Mutating a minibinder against uracil phosphoribosyltransferase

The target is uracil phosphoribosyltransferase from Basidiomycota.

Target sequence: MSTSKIHQVSHPLLKTQIANLRLASTNSKEFRSLVANISTILAVEATREWDCKLVEGQGPLAEFEGEALKERIGLVPILRAGLGMVDATLSLLPEDTSVLHIGLFREKVSLQPVEYYSKLPSETTVDRVVILDPLVATGGTSIACVGMIKDWGIPVEKIQLICILGSQPGLEAVSKAYPGLDIWVGAVDPQLSDKGLILPGLGDTGDRLFNTL

Starting binder sequence: HDDGDGSGDSEELRELKRRFDELLERQDDGDFDAEDRRRNRRSYRQILRRMNNLSPDEVAEFFDHIDYAFRRR

Modelled complex:
């Protein structure tokens, strides 16, 4: 039986930026900047135990031996809002990191099935996948995403989910659906509304990122 | 396709749609090697940066295009 792996990151800079992200007065440009900063902090924490390999190189003064990431990395942003996390996360990763698309869209109306389509390569081209999903409300979209990646051939233990804000019930639903999934979250809110919205939450992240209200 | 003024996508929106489709086609290719991954990473970052040039209506249209691209499977 696998143990649940929900990690809430606790850092004063992260807490400050999430509080600012929640403010109704934060405009879309500020919102994008905060999402980028939060994504950087969460990505650093979520990757802290990744395996390294030995490498050699030529510095300006001498040859050197060092370490580099061992695994090939794929990022899966859950659209639309997941795109807001991509650039900051990519900036930390090797140049051959893949951004992989699964056509998953956040439910806007509670109780509707998640619609999805896959544009994954026929063969797995990565060893580890990081799902980027700023909000985990009911968890339905995340569960569907993990399932598609697992069916593609990535074991659950090589899948990580990074989210900025999750509901307690949504995070638990994801963890129960996939024991062994490594989940990293910036803040956890206690409740969902009757319509499946996180409370107190921060509103619709896609609309706030892209000013599409 | 594009008929020009008042009836079609802006030049920027058309270019972003094209770049996204090309990126997906490369990813869907069974011979997606390390150089292809580096090319797609660069293209992705350029697409994300250039989305800042789109109006809110154009952003909505770009996401509709992405949804259409996925549904064509």
């Amino acid at each position: 039986m696998s143990t649940s792996k929900i990690h809430q990151v606790s850092h004063p800079l992260l807490k400050t930026q999430i509080a600012n992200l929640r403010l109704a007065s934060t405009n879309s440009k500020e919102f994008r900047s905060l999402v980028a900063n939060i994504s950087t902090i969460l990505a650093v924490e979520a990757t802290r135990e990744w395996d390294c390999k030995l490498v050699e190189g030529q510095g300006p003064l001498a040859e050197f031996e060092g370490e580099a990431l061992k695994e090939r990395i794929g990022l899966v942003p859950i659209l639309r809002a997941g795109l807001g996390m991509v650039d900051a996360t990519l900036s930390l990763l090797p140049e051959d990191t893949s951004v992989l698309h699964i056509g998953l869209f956040r439910e806007k109306v509670s109780l509707q099935p998640v619609e999805y389509y896959s544009k994954l390569p026929s063969e797995t081209t990565v060893d580890r996948v990081v799902i980027l999903d700023p909000l985990v409300a009911t968890g339905g979209t995340s569960i569907a995403c993990v399932g598609m990646i697992k069916d593609w051939g990535i074991p659950v233990e090589k899948i990580q989910l990074i989210c900025i804000l999750g509901s307690q019930p949504g995070l638990e639903a994801v963890s129960k659906a996939y024991p062994g999934l490594d989940i990293w979250v910036g803040a956890v809110d206690p409740q969902l509304s009757d319509k499946g919205l996180i409370l107190p939450g921060l509103g619709d992240t896609g609309d706030r990122l892209f000013n599409t209200l | 396709h594009d008929d020009g003024d008042g009836s079609g996508d802006s030049e920027e929106l058309r270019e972003l749609k094209r770049r996204f489709d090309e990126l997906l086609e490369r990813q869907d290719d069974g011979d997606f090697d390390a150089e292809d991954r580096r090319r797609n990473r660069r293209s992705y970052r350029q697409i994300l940066r250039r989305m800042n040039n789109l109006s809110p209506d154009e952003v909505a249209e770009f996401f509709d295009h992405i949804d259409y691209a996925f549904r064509r499977r």

Every structure and outcome here is a computer prediction, and nothing has been measured in a lab.

Trial 1. What does L24R/F63L/F70Y/R73H do to the starting design? Prediction: The variant is expected to be a far weaker binder, so the start remains the incumbent, the best design so far. Beforehand, L24 rests against target H101 and K119, F63 against target R80, L83 and F210, and F70 against a patch including target H101 and Y117, while R73 lies near the like-charged target K119. The variant cannot be placed reliably, and no single mutation can be blamed.

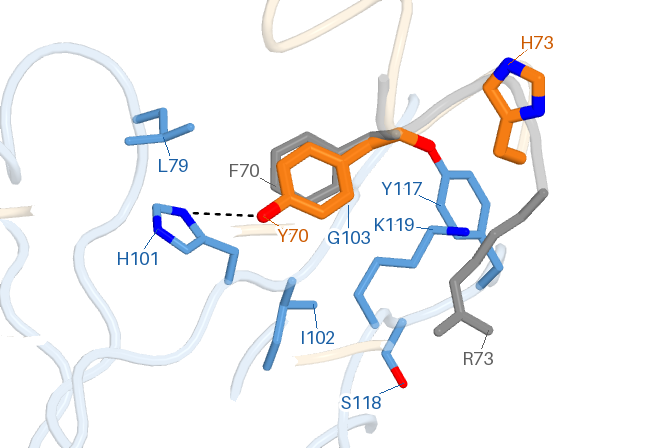
F70Y and R73H near target L79, H101, Y117 and K119, with old side chains gray, new ones orange and target residues blue. Throughout, dashed lines are the polar contacts of just the one model drawn; the text counts only contacts that most of the models share.

Trial 2. How does F20P, in the first helix, fare? Prediction: A weaker binder is expected, and the incumbent stays. F20 lies against target H101, whereas the proline variant has no dependable modelled position. Proline removes the aromatic ring and lacks the backbone NH that a helix uses for hydrogen bonding, so either lost packing or a distorted helix could be responsible.

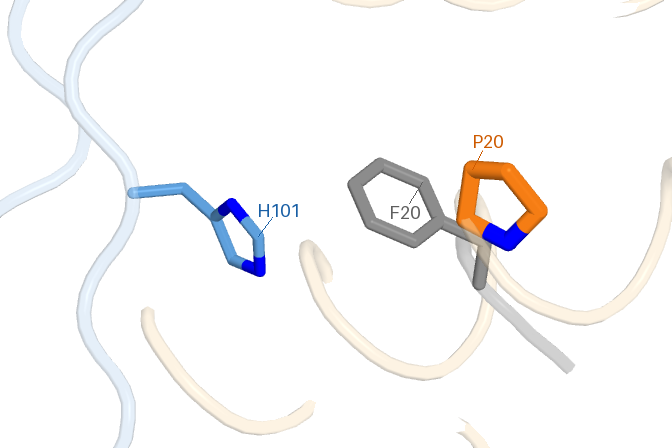
F20P beside target H101.

Trial 3. What follows from A34R/F63W? Prediction: This pair is expected to make a weaker binder and is dropped. Binder position 34, in the second helix, only grazes target D96 with either side chain. In the third helix, W63 meets target R80, L83 and F210 just as F63 does. Elsewhere, binder R38 gains a salt bridge to target E95, but packing by binder Q27 on target P121 and binder R45 on target L90 disappears. The larger ring may shift the binder, though these mixed changes do not settle the cause.

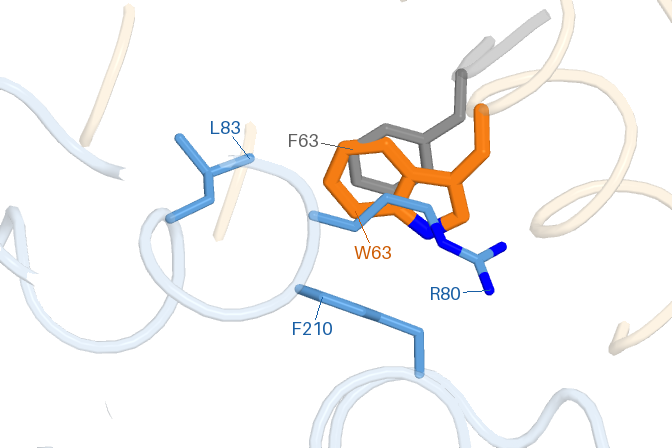
F63W among target R80, L83 and F210.

Trial 4. What is the effect of Q27K/R41E? Prediction: The result is expected to be a much weaker binder, leaving the incumbent in place. Q27, in the first helix, hydrogen bonds to the backbone of target K119. R41, in the second, bonds to the backbone of target L90 and leans on target E95. No trustworthy complex emerges for the variant. Glutamate cannot donate a hydrogen bond and may be repelled by target E95, but Q27K could also contribute.

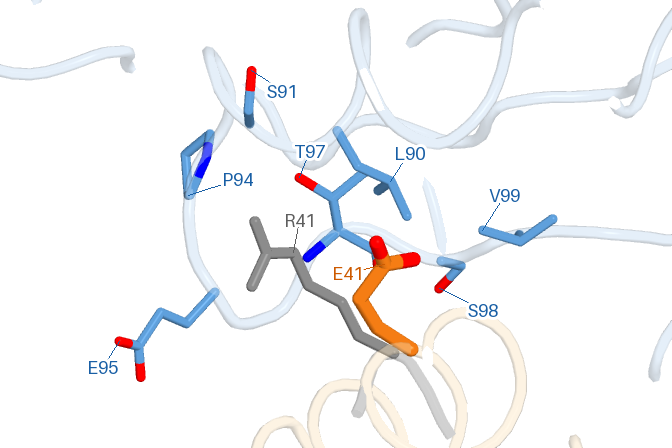
R41E near target L90, P94 and E95, with the variant overlaid on the earlier design's pose.

Trial 5. How does R41A/F63W compare with the incumbent? Prediction: It is expected to be a weaker binder and is set aside. Alanine cannot reproduce the bond from R41 to the backbone of target L90, and tryptophan again adds bulk beside target R80, L83 and F210. Either could matter, but the variant's placement is too uncertain to reveal its contacts.

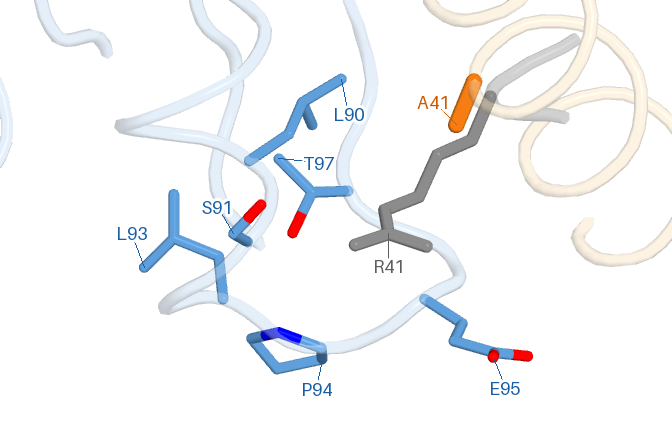
R41A near target L90, L93, P94 and E95.

Trial 6. What happens with N52Y, in the second helix? Prediction: The variant is expected to be a stronger binder and becomes the incumbent. Asparagine scarcely reaches target R32, while tyrosine packs against both target R32 and F210. Binder M51 also gains contact with target L83, and binder R45 a hydrogen bond to target S91. This lone mutation earns the credit, probably because a broad ring can cover arginine and phenylalanine surfaces that a short amide cannot.

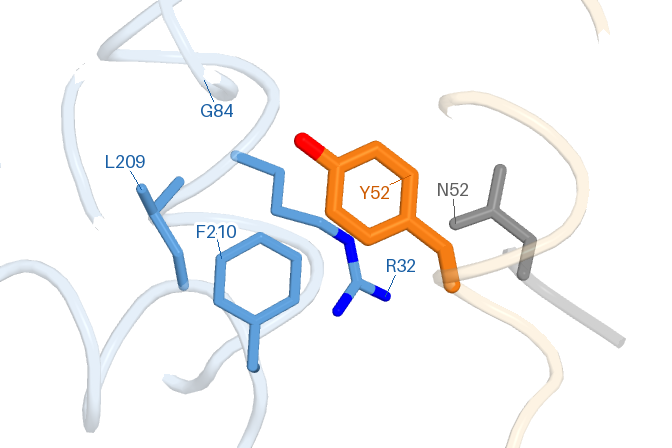
N52Y with target R32, G84, L209 and F210.

Trial 7. With Y52 in place, what does A34H/R71W do? Prediction: The expected result is a weaker binder, so neither mutation is kept. H34 makes fuller contact with target D96 than alanine does. In the third helix, W71 packs against target E115 and Y116, giving up arginine's salt bridge to target E115 and its contact with target Y117. Binder D67 and F70 both lose target F105. These losses plausibly outweigh the gains, though neither mutation is tested alone.

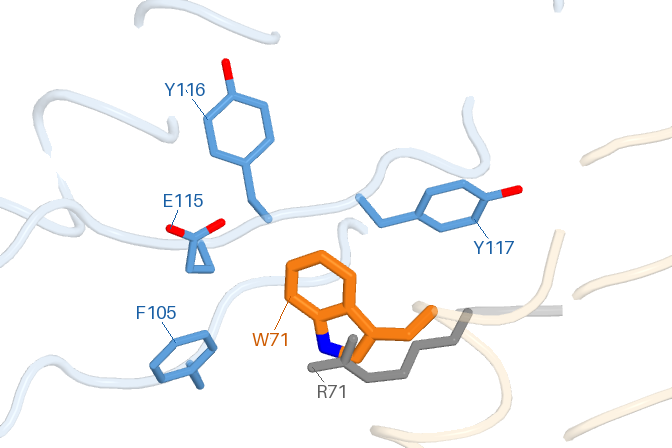
R71W near target F105, E115, Y116 and Y117.

Trial 8. What comes of R41N/A60Q/D67E? Prediction: Together they are expected to give a stronger binder, and all are carried forward. R41 hydrogen bonds to the backbone of target L90, L93 and P94; N41 bonds instead to that of target E95 and T97, still touching target L90. Q60 brushes target R80, where alanine makes no lasting contact, and E67 meets target F105 as aspartate does. A short amide may suit the target loop's exposed backbone, but its share of the gain is unknown.

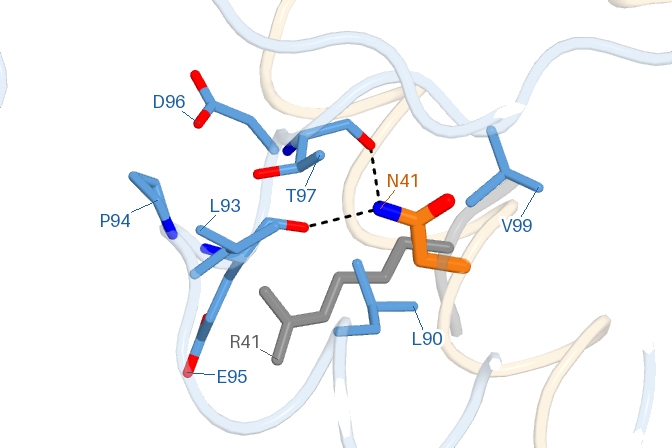
R41N beside target L90, E95, D96 and T97.

Trial 9. How does the design respond to Q27E/N41K/F70L? Prediction: It is expected to become a weaker binder, and the incumbent holds. E27 loses glutamine's hydrogen bond to target H101. K41 bonds to the backbone of target L90 and L93 in place of E95 and T97. L70 retains target H101 and K119 but not the rest of the ring's patch, and binder R37 loses its salt bridge to target D96. The cost could be spread over several sites.

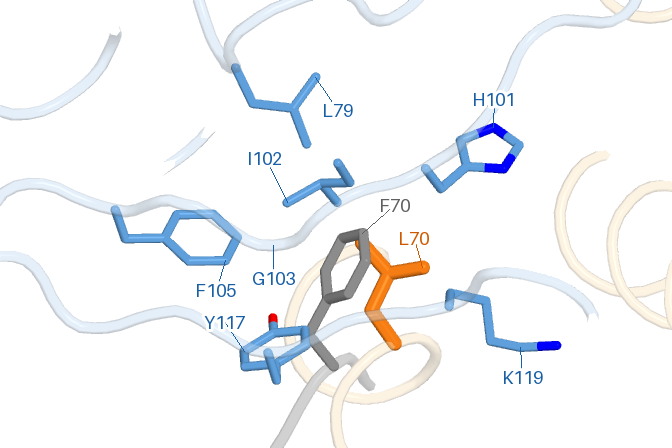
F70L near target H101, F105, Y117 and K119.

Trial 10. What does R37L, in the second helix, change? Prediction: The variant is expected to bind about as well as the incumbent, which keeps R37. Arginine forms a salt bridge and a backbone hydrogen bond with target D96 and touches target S98, whereas leucine merely rests against target D96. Those polar bonds seem to add little overall, perhaps because water competes for them.

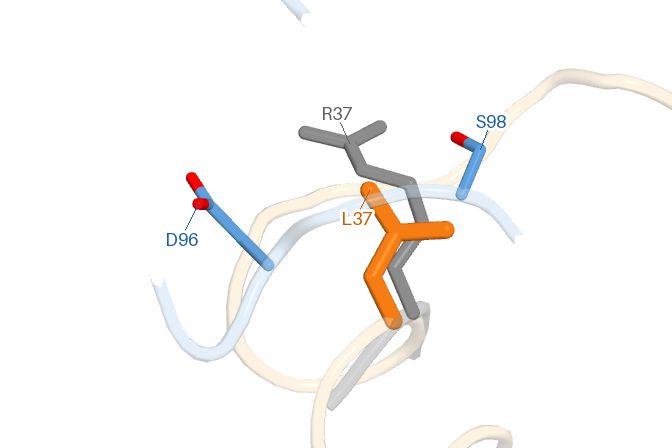
R37L with target D96 and S98.

Trial 11. What is the outcome of F63Y/E67D/F70W/R71F, all in the third helix? Prediction: This combination is expected to be a weaker binder and is discarded. Y63 and F71 keep their predecessors' partners. D67 and W70 both lose target F105, and W70 also leaves target I102, G103 and Y117 while reaching target L79. Larger rings evidently do not guarantee broader packing, though the damage cannot be assigned to one mutation.

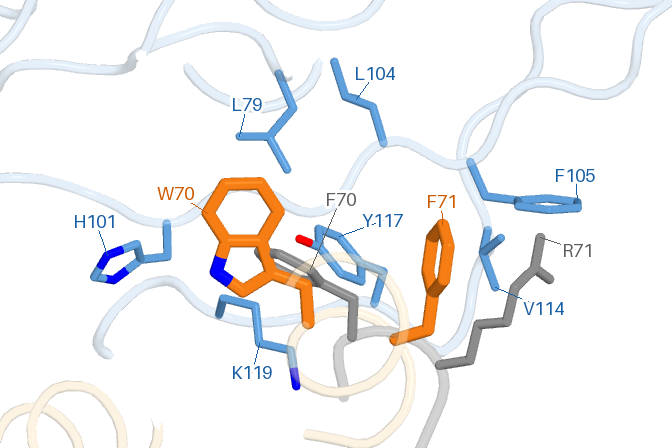
F70W and R71F near target L79, H101, F105, Y117 and K119.

Trial 12. How does F63L/R72K turn out? Prediction: A stronger binder is expected, and this becomes the incumbent. L63 keeps target R80 and F210 but releases target L83, while binder position 72 makes no lasting contact before or after. Binder D28 gains a salt bridge to target K119 and binder Q60 a hydrogen bond to target R80, although binder L24 loses its packing. The smaller leucine may let the binder settle differently, but R72K cannot be discounted. F63L also appears in trial 1, so a losing combination need not rule out each member.

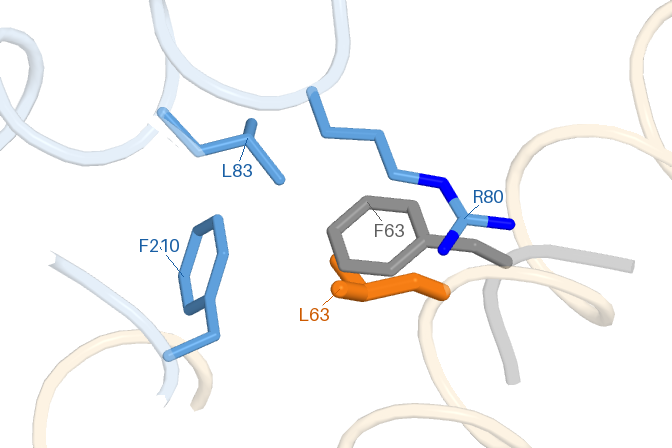
F63L among target R80, L83 and F210.

Trial 13. What results from L48R/Y52F/Q60E? Prediction: The variant is expected to be a far weaker binder and is not adopted. In the incumbent, L48 sits against target L83 and V86, Y52 covers target R32 and F210, and Q60 bonds to target R80. The variant has no reliable docked arrangement. Forcing arginine's charge onto a hydrophobic patch is a likely cause, although the lost tyrosine hydroxyl and the new glutamate are not tested separately.

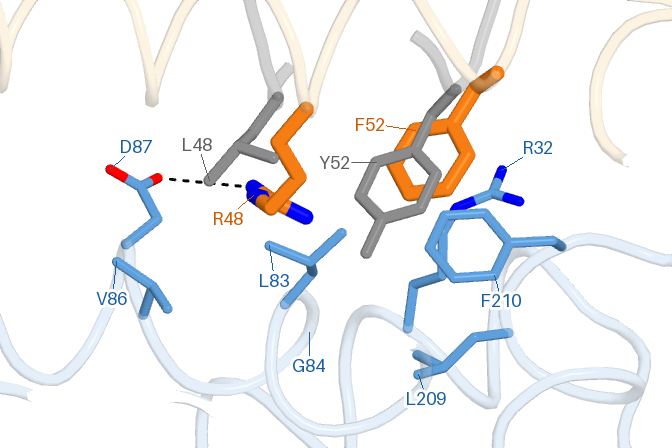
Y52F and L48R near target R32, L83, V86 and F210.

Trial 14. Where does R37N/R71F leave the design? Prediction: It is expected to be a weaker binder, so both arginines stay. N37 gives up the salt bridge to target D96 but still bonds to its backbone, and adds a hydrogen bond to target S98. R71 lies against target F105 and Y117, whereas F71 only skims target E115 and Y117. Since R37L makes little difference in trial 10, R71F is the likelier cause.

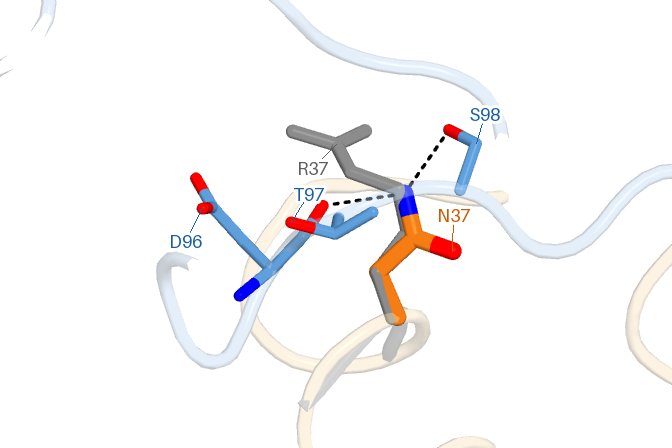
R37N with target D96, T97 and S98.

Trial 15. What does F32Y/V59M/I66F/F70I bring? Prediction: This set is expected to yield a stronger binder and replaces the incumbent. Binder loop position 32 has no stable contact either way, and M59 meets target F210 as valine does. I66 touches only target L79, while F66 also reaches target L83 and H101. I70 keeps target H101 but sheds target L79, Y117 and K119. The new ring at 66 may more than compensate for the one removed a helical turn away, though no variant isolates it.

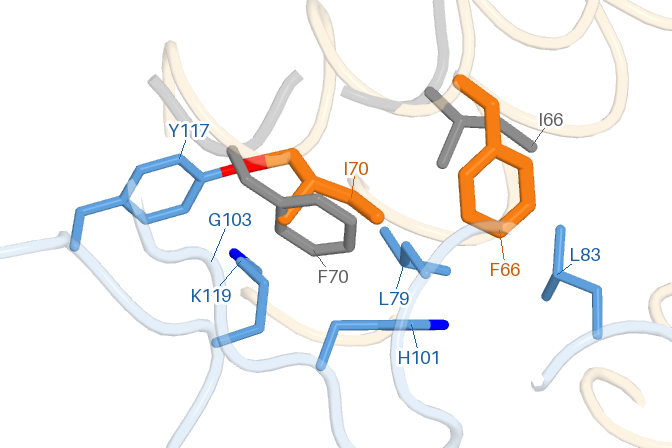
F70I and I66F near target L79, L83, H101 and Y117.

The best design overall comes from trial 15 and is expected to be a far stronger binder than the start, with a confidently modelled interface. It carries F32Y/R41N/N52Y/V59M/A60Q/F63L/I66F/D67E/F70I/R72K.

Final binder sequence: HDDGDGSGDSEELRELKRRFDELLERQDDGDYDAEDRRRNNRSYRQILRRMYNLSPDEMQEFLDHFEYAIRKR

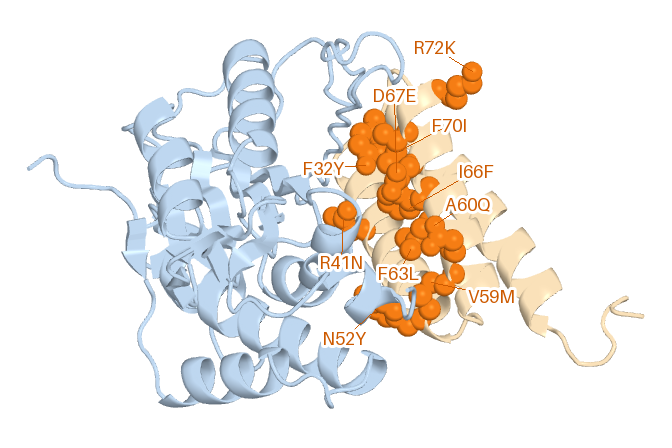
The whole final complex, with the target pale blue, the binder pale orange and side chains that differ from the start as orange spheres.

What does this target want from a binder? The predictions favor hydrophobic packing from the binder's second and third helices over target L79, L83, V86, H101 and F210. Binder Y44, L48, M51, M59, L63, F66 and I70 supply it. The clearest single gain is tyrosine at binder position 52, spanning target R32 and F210.

Around this core, the favored design uses a short amide at 41 for the backbone of target E95 and T97, and arginine at 71 against target F105 and Y117. It also matches charges: binder R45 and R49 with target D87, binder D64 and E67 with target R80, and binder D28 with target K119. Not every salt bridge need matter, since the one from binder R37 appears dispensable.

The predictions disfavor proline at binder position 20. With less certainty, because these mutations come in combinations, they also argue against arginine at 48, glutamate at 41, charged residues at 27, tryptophan or tyrosine at 63 or 70, and aromatic rings at 71.